Biochemist: A tryptophan on a strand stands out in this site, which is otherwise made of helices and loops. The target is a DUF1428 domain-containing protein from a Gammaproteobacteria bacterium, and the binder is a nanobody.

The target sequence is: MNYIDCFIVPIPAARLDDYRDMAALARKVWLDHGALDYQEYLADDVPDGQVTSLPMSVRLEDGEIIGIGIVHYTSREHRDKVMQAVMADERMTQCMQPETLPFDGQRMIWGGFSPLTGIGD

The starting nanobody is: QVQLVESGGGLVQAGGSLRLSCTASGRTDGIYRMAWFRQAPGKERDRVSAIFLANGLTWYHDSVKGRFTISRDNAKNTVYLQMNSLKPEDTAVYYCAASDLRGGPFGAEYAYWGQGTQVTVSS

Here is the predicted structure of the unmutated complex.
Amino acid sequence: MNYIDCFIVPIPAARLDDYRDMAALARKVWLDHGALDYQEYLADDVPDGQVTSLPMSVRLEDGEIIGIGIVHYTSREHRDKVMQAVMADERMTQCMQPETLPFDGQRMIWGGFSPLTGIGD
Amino acid sequence: QVQLVESGGGLVQAGGSLRLSCTASGRTDGIYRMAWFRQAPGKERDRVSAIFLANGLTWYHDSVKGRFTISRDNAKNTVYLQMNSLKPEDTAVYYCAASDLRGGPFGAEYAYWGQGTQVTVSS
């Protein structure tokens, strides 16, 4: 697997069931459009930190938990194609309206990463 | 590397209409949503309306619902804001903004902003 997206989400604990439903839909939409894999994880043992931390990166608030996600693609070009198709899919654009999101979208962080080659690949 | 250029602002009497345009140029293939924001003097910038470019899904702030209409012409990389029944409280600088896939699909962030166009509604 050559390219990934990684994201970090501050999830209100009270909205976790709603978040799970949206994540399941998102996983289906990404896979339908050709992502190689889509996985999400919830915080279990995540330190608060002092200088920096995962909670600090999203300005985690009281009553929230951190989720992370990873999406796999064959290449940067494949990732961009999948992302364009996902953003055109009505299932996703319907749930992306700010008033319906089960989390604060402004504090979500997202980025694409290429493989670090030469470490035993 | 996307430029947004607004046009169509001006002075209009209360009850009148204006149509704003925003044309995107440059590397526009990652843009999936465009929006209009406005900022009155001394106030925070507020989102007025938004549209998803691929499927045309729209959103409106309650203060403009029924009076303003956002639309798109994808062949021209242009979105429009038709503003009807204008009120003095609609007076603001109106900004075009665009969301890009590089910032992720769920973010509220708008990566690109126009310079703004003044709309003044006189009573």
């Amino acid at each position: 697997m050559n390219y990934i997206d990684c994201f970090i989400v501050p999830i209100p604990a009270a909205r976790l069931d709603d978040y799970r439903d949206m994540a399941a839909l998102a996983r289906k939409v990404w896979l339908d459009h050709g992502a190689l894999d889509y996985q999400e994880y919830l915080a279990d043992d995540v330190p608060d930190g002092q200088v920096t931390s995962l909670p600090m990166s999203v300005r985690l608030e009281d009553g929230e938990i951190i989720g992370i996600g990873i999406v796999h693609y064959t290449s940067r070009e494949h990732r961009d194609k999948v992302m364009q198709a996902v953003m055109a899919d009505e299932r996703m654009t319907q749930c992306m309206q700010p008033e319906t999101l089960p989390f604060d979208g402004q504090r979500m962080i997202w980025g694409g990463f290429s493989p670090l080659t030469g470490i035993g690949d | 590397q996307v430029q947004l250029v607004e046009s169509g602002g001006g002075l209009v009497q209360a009850g009148g209409s204006l149509r704003l345009s925003c044309t995107a140029s440059g590397r526009t293939d990652g843009i999936y949503r465009m929006a209009w924001f406005r900022q009155a003097p001394g106030k925070e910038r507020d989102r007025v309306s938004a549209i998803f470019l691929a499927n045309g899904l729209t959103w409106y702030h309650d203060s403009v619902k029924g009076r303003f209409t956002i639309s798109r012409d994808n062949a021209k990389n242009t979105v429009y804001l038709q503003m009807n029944s204008l009120k003095p409280e609609d007076t603001a600088v109106y900004y075009c903004a665009a969301s890009d896939l590089r910032g992720g699909p769920f973010g509220a962030e708008y990566a690109y902003w126009g310079q703004g166009t003044q709309v003044t509604v006189s009573s």

How do they meet?

Structural biologist: Every structure and outcome here is predicted, and none comes from a measurement. Numbering is sequential along each chain, with no antibody scheme. In the binder's CDR3, Pro105 and Phe106 lie against that tryptophan, the target's Trp110, along with its Trp30 and nearby methionines. CDR2 follows the target from Ala88 to Glu99. This design is our reference unless a candidate outranks it.

Biochemist: What does Phe52Glu/Arg102Leu/Gly107Lys/Ala108Ser do to the binder?

Structural biologist: It ranks lower. In the reference, Phe52 rests on the target's Thr93 and Met96, and Ala108 on its Gln106, while the other changed positions only graze the surface. The candidate has no reliable placement, so its contacts are unknown. A charge beside methionine may be costly, but no substitution is isolated.

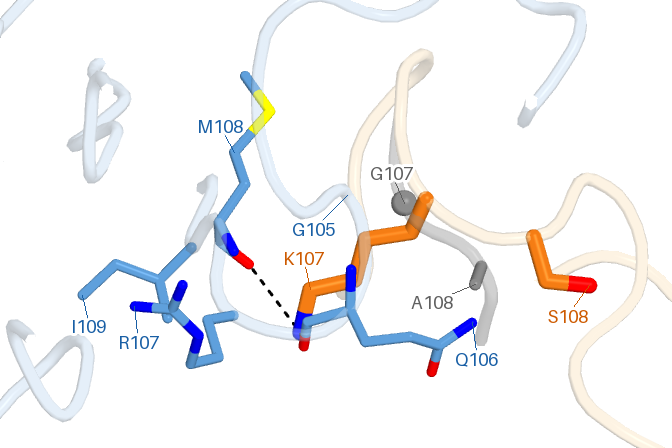
Gly107Lys/Ala108Ser near target Gly105, Gln106 and Met108, with old side chains gray, new ones orange and target residues blue. Each close-up shows one of several predicted models, with close polar atoms joined by dashes; the discussion ignores those that don't recur across predictions.

Biochemist: And Asp29Met/Asn55His/Phe106Trp/Ala108Leu?

Structural biologist: The ranking is essentially unchanged, so the reference stays. Binder Trp106 keeps the target's Met22, Met92, Phe103 and Met108, exchanging its Trp30, Met96 and Trp110 for Phe7 and Ala26. His55 trades a hydrogen bond to target Thr93 for packing on Ala88 and Glu90. Leu108 shifts to target Met96, and Met29 makes no lasting contact. These exchanges may roughly cancel.

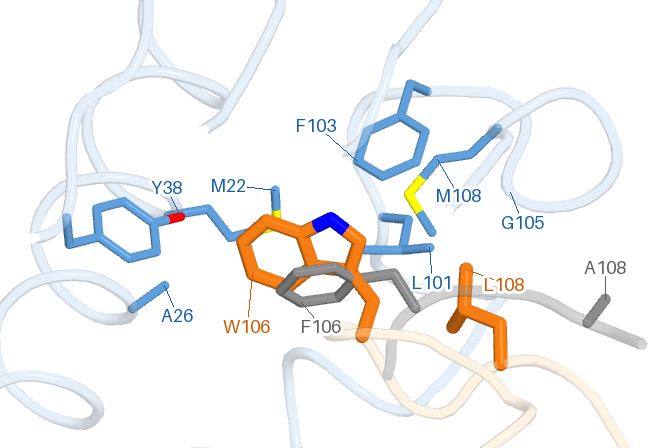
Phe106Trp/Ala108Leu with target Met22, Ala26, Phe103 and Met108.

Biochemist: How does Leu101Ala/Gly107Gln fare?

Structural biologist: It is a poorer predicted binder. The binder's Leu101 normally covers the target's Met83, Gln84 and Met87. Alanine may be too short for that helical surface, or glutamine may crowd target Gly105, but the candidate's position is too uncertain to tell.

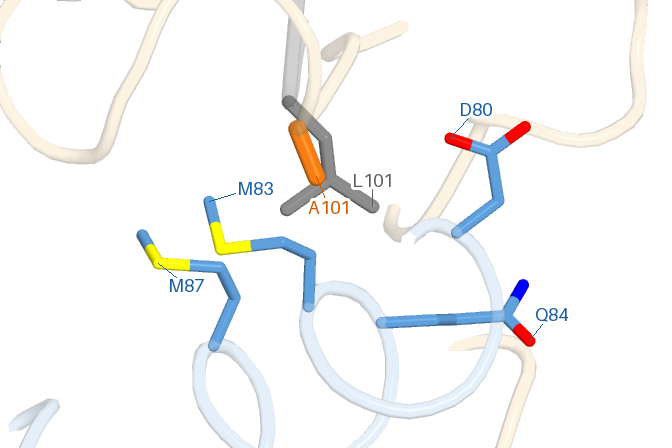
Leu101Ala beside target Met83, Gln84 and Met87.

Biochemist: What about Tyr32Arg/Leu101Phe/Ala108Val?

Structural biologist: A predicted loss. Binder Tyr32 lies on the target's Met87 and Met96 in the reference, a greasy setting that may suit arginine poorly. The other substitutions add bulk at existing contacts. Without a dependable model of the complex, I cannot separate these possibilities.

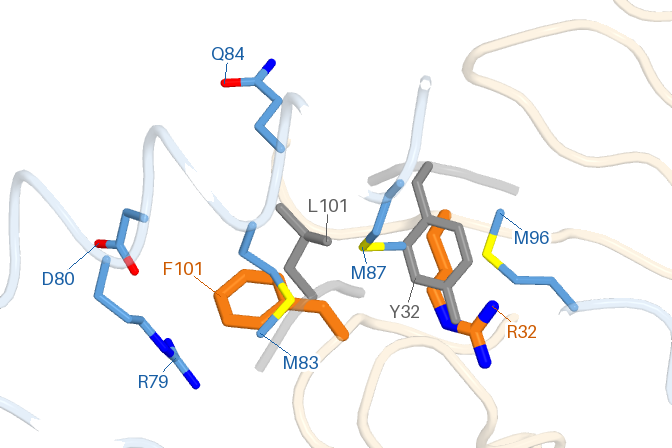
Tyr32Arg/Leu101Phe with target Met83, Gln84, Met87 and Met96.

Biochemist: Where does Arg33Tyr/Phe52Tyr/Gly104Ile/Gly107Ala land?

Structural biologist: Lower than the reference. The binder's Gly104 skims target Met83 and Trp110, and its Gly107 skims target Gly105. Glycine permits tight turns, so bulky isoleucine might distort CDR3, though no trustworthy arrangement emerges to show the new contacts.

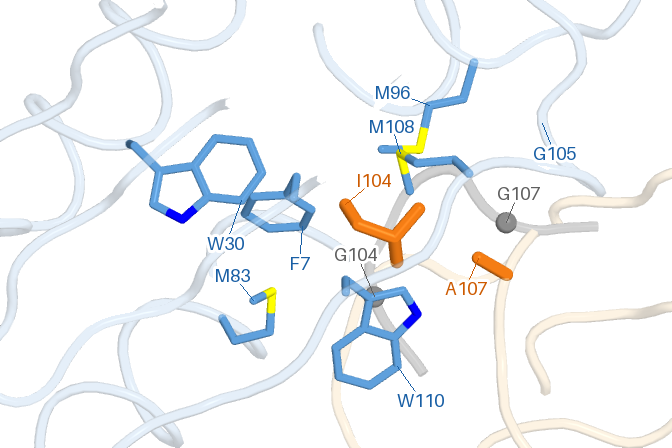
Gly104Ile/Gly107Ala near target Met83, Gly105 and Trp110.

Biochemist: And Trp59Asn/Pro105Val?

Structural biologist: This candidate ranks lower. It removes binder Pro105 from among the target's Trp30, Met83, Met87 and Trp110, and also binder Trp59, which touches target Gln97 and hydrogen-bonds to Glu99. Losing either ring could matter, and where the replacements sit is unresolved.

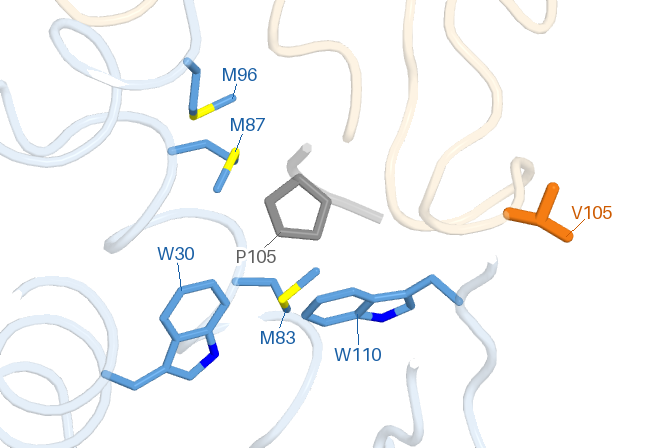
Pro105Val laid onto the earlier design's pose, with target Trp30, Met83, Met87 and Trp110.

Biochemist: What happens with Asn55Thr/Leu57Val?

Structural biologist: It is a better predicted binder and becomes the reference. Thr55 preserves the hydrogen bond to target Thr93 and adds packing there and against Ala88, Asp89 and Glu90. Val57 retains the target's Thr93 and Gln94 and reaches its Glu90. Compact, beta-branched side chains seem to fit this helical stretch, with threonine supplying both a hydroxyl and a methyl group. The gain comes despite binder Tyr32 leaving target Met96.

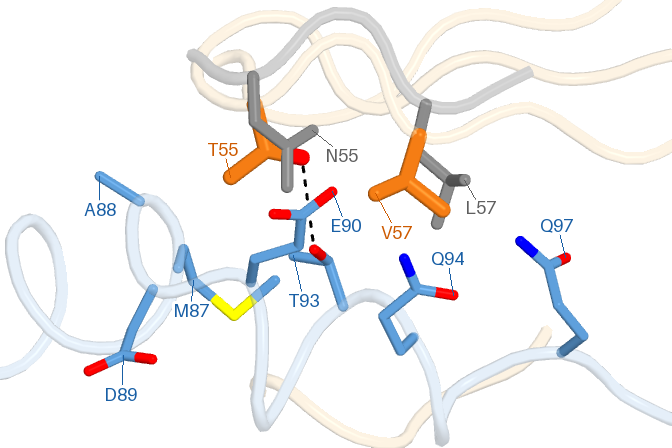
Asn55Thr/Leu57Val against target Ala88, Asp89, Glu90, Thr93 and Gln94.

Biochemist: How about Ser99Leu/Gly107Ser/Ala108Ser on that background?

Structural biologist: A predicted gain, and all three substitutions carry forward. Where Ala108 lay on target Gln106, Ser108 sits against target Gly105 with a hydrogen bond between their backbones. Ser107 only brushes the target, and binder position 99 has no persistent contact before or after.

Elsewhere, binder Arg33 now hydrogen-bonds to the target's Gln97, rests on its Pro98 and forms a salt bridge with its Glu99. The binder's Arg47, Phe52 and Trp59 give up target Pro98, Met96 and Gln97, respectively. The benefit may therefore come from the whole interface resettling.

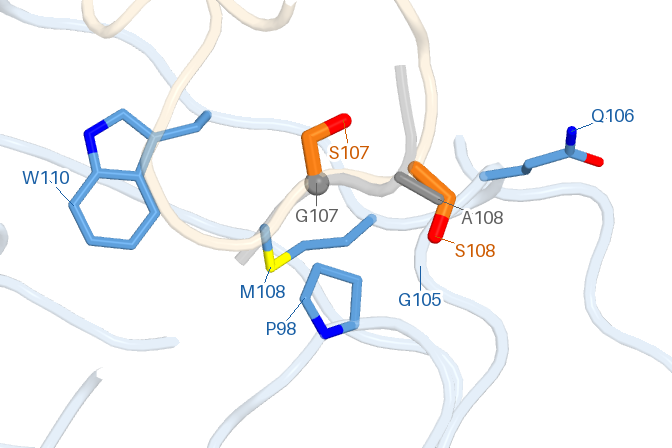
Gly107Ser/Ala108Ser with target Pro98, Gly105, Gln106 and Met108.

Biochemist: What comes of Val57Lys/Trp59His/Pro105Leu/Ser107Asn?

Structural biologist: It ranks far lower. The substitutions disturb Val57 on the target's Thr93 and Gln94, Trp59 on its Glu99, and Pro105 between its tryptophans. Leucine lacks the ring that may shape CDR3, but the complex is too poorly defined to assign blame.

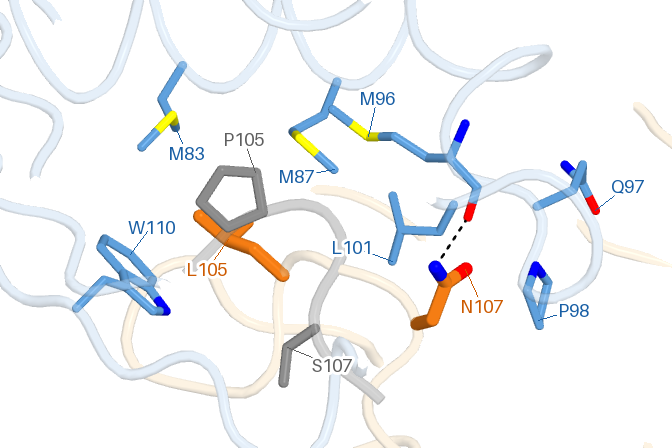
Pro105Leu/Ser107Asn near target Met83, Met87, Pro98 and Trp110.

Biochemist: And Tyr32Ile/Val57His?

Structural biologist: A much poorer predicted binder. In the reference, Tyr32 meets target Met87, and Val57 meets target Thr93 and Gln94. A polar ring may fit badly where valine and leucine are both accommodated. That remains a guess, since position 32 also changes and no clear binding mode appears.

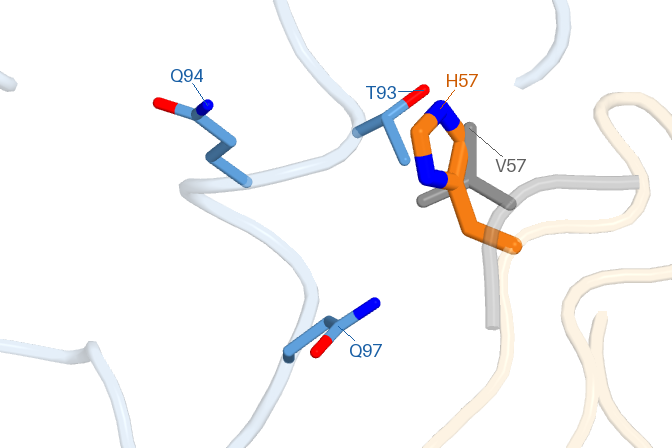
Val57His beside target Thr93, Gln94 and Gln97.

Biochemist: What is the effect of Pro105Met/Ser108Leu?

Structural biologist: The pair brings a predicted loss. Met105 keeps proline's partners and even adds target Val86. However, Leu108 moves to target Pro98, losing the backbone bond to target Gly105, while binder Phe52 and Leu101 release target Gln97 and Met83, respectively. Extra hydrophobic reach apparently fails to offset those losses, or perhaps the loss of proline's rigidity.

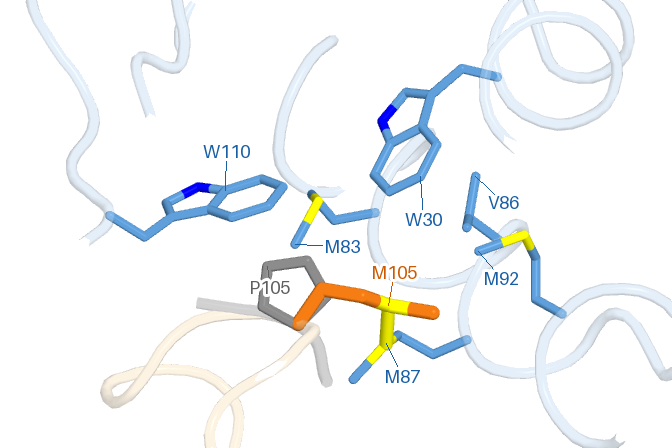
Pro105Met among target Trp30, Met83, Val86, Met87 and Trp110.

Biochemist: How does Arg33Gln/Ser107Gly/Ser108Leu/Glu109Val compare?

Structural biologist: It ranks much lower. Shorter, neutral Gln33 loses arginine's hold on the target's Gln97, Pro98 and Glu99, and binder Arg47 loses its own salt bridge to that glutamate. Leu108 keeps the backbone bond this time, Gly107 stays marginal, and Val109 gains packing on target Gln106. The missing charge pairs are the likeliest explanation.

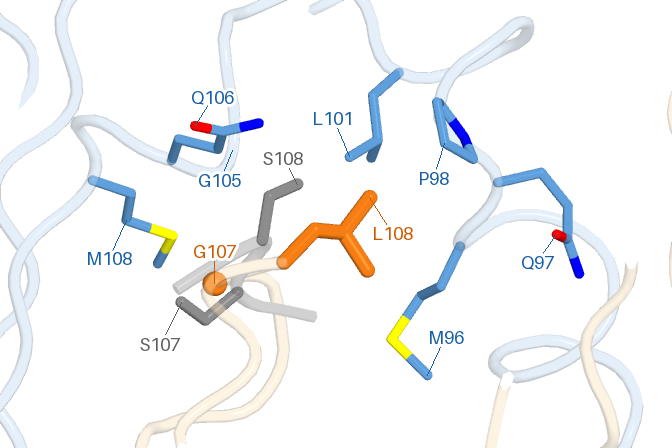
Ser107Gly/Ser108Leu with target Pro98, Gly105, Gln106 and Met108.

Biochemist: What about Phe52His/Ala54Trp/Thr55Leu?

Structural biologist: A large predicted loss. Phe52's packing on target Met87, Thr93 and Gln97 gives way to a histidine hydrogen bond with that methionine's backbone. Leu55, lacking a hydroxyl, loses the bond to target Thr93 and retains only Ala88. Trp54 spreads from target Ala88 onto Gln84 and Met87, yet binder Arg33 loses its salt bridge. Added bulk may displace a closely fitted CDR2.

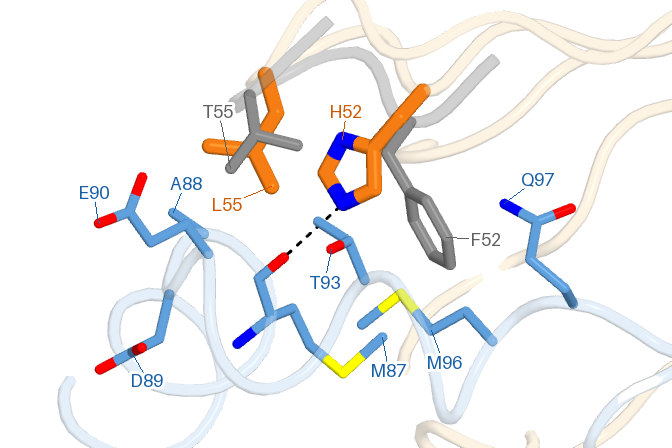
Phe52His/Thr55Leu near target Met87, Ala88, Glu90, Thr93 and Gln97.

Biochemist: And Thr55Asn/Val57Leu/Ser107Gly/Ser108Ala?

Structural biologist: This is a far poorer predicted binder. It amounts to the starting design plus Leu99, so that leucine alone cannot sustain the gains. Asn55 still bonds to target Thr93 but lacks threonine's packing, while Leu57 keeps valine's partners. Ala108 returns to target Gln106 without the backbone bond, and binder Arg33's salt bridge disappears.

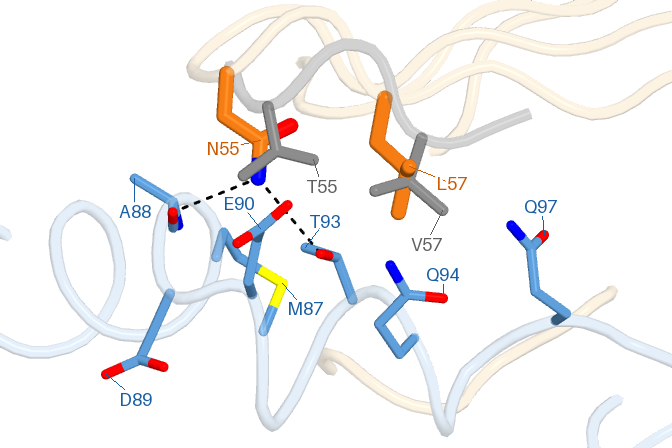
Thr55Asn/Val57Leu against target Ala88, Glu90, Thr93 and Gln94.

Biochemist: What does Arg33Lys/Ala54Val/Val57Ile/Gly104Ala bring?

Structural biologist: A large predicted loss, although each substitution is chemically modest. Lysine keeps the positive charge but lacks the broad guanidinium group that may help Arg33 engage both Gln97 and Glu99 on the target. The others add bulk where Ala54 meets target Ala88, Val57 meets target Thr93 and Gln94, and Gly104 skims target Trp110. Crowding is plausible, but the candidate settles into no convincing position, so the cause stays open.

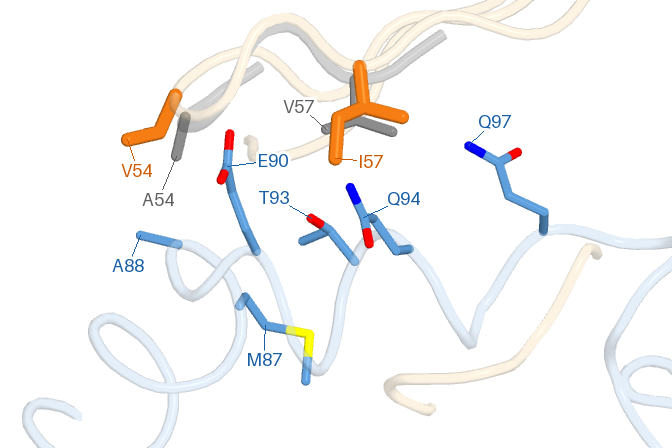
Ala54Val/Val57Ile near target Ala88, Glu90, Thr93 and Gln94.

Biochemist: Where does Arg33Gln/Thr55Asn/Val57Leu/Ser108Ala rank?

Structural biologist: Far lower. Gln33 disengages, Asn55 merely grazes the target, Leu57 loses target Gln94, and neither binder position 33 nor Arg47 pairs with target Glu99. Ala108 retains the backbone bond to target Gly105, so that bond does not require serine and seems insufficient to offset the other losses.

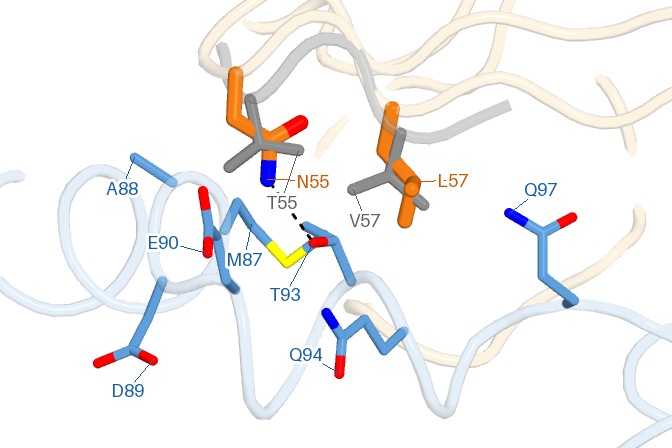
Thr55Asn/Val57Leu with target Ala88, Glu90, Thr93 and Gln94.

Biochemist: And Gly30Ser/Tyr32Pro/Gly103Ala/Glu109Ala?

Structural biologist: It ranks higher and becomes the reference. Ala109 rests on target Gln106, which the glutamate only brushed, and Pro32 keeps tyrosine's contact with target Met87. Ala103 lightly touches target Met108 as well as Trp110, while position 30 still makes no lasting contact. These small changes explain little by themselves. Replacing two glycines and adding a proline may stiffen the binder's loops, but no single substitution can take the credit.

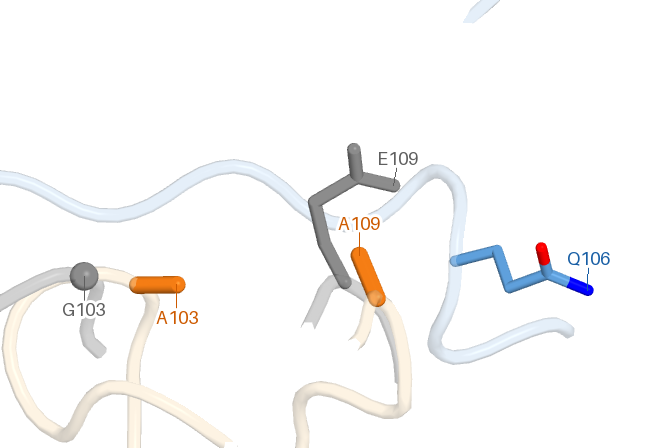
Gly103Ala/Glu109Ala with target Gln106.

Biochemist: Which design ranks highest overall?

Structural biologist: That one, a far better predicted binder than the start, with a confidently modelled interface. It carries Gly30Ser/Tyr32Pro/Asn55Thr/Leu57Val/Ser99Leu/Gly103Ala/Gly107Ser/Ala108Ser/Glu109Ala.

Its sequence is: QVQLVESGGGLVQAGGSLRLSCTASGRTDSIPRMAWFRQAPGKERDRVSAIFLATGVTWYHDSVKGRFTISRDNAKNTVYLQMNSLKPEDTAVYYCAALDLRAGPFSSAYAYWGQGTQVTVSS

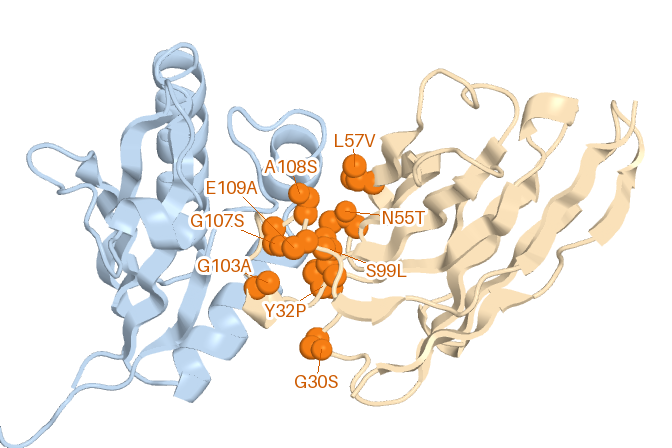
The whole final complex, with the target pale blue, the binder pale orange and the side chains that differ from the start as orange spheres.

Biochemist: So what does this target want from a binder?

Structural biologist: The predictions favor a hydrophobic CDR3 against the target's methionines and tryptophans. Binder Leu101 covers target Met83 and Met87, Pro105 lies against target Trp30 and Trp110, and a large aromatic at binder position 106 reaches target Met92, Phe103 and Met108. Phenylalanine serves there, and tryptophan appears tolerated. Just beyond, small side chains, Ser108 and Ala109, seem to let the binder lie close to target Gly105 and Gln106.

In CDR2 they favor Phe52 followed by compact residues: alanine at 54, threonine at 55 to pack and hydrogen-bond with target Thr93, and valine at 57. At the polar edge, they favor arginine at binder position 33, spanning target Gln97 to Glu99, with binder Arg47 and Trp59 beside that glutamate.

They disfavor replacing binder Arg33, Phe52, Leu101 or Pro105, and adding bulk at 54, 57 or 104. Because the substitutions always come in groups, these are patterns across candidates rather than isolated effects.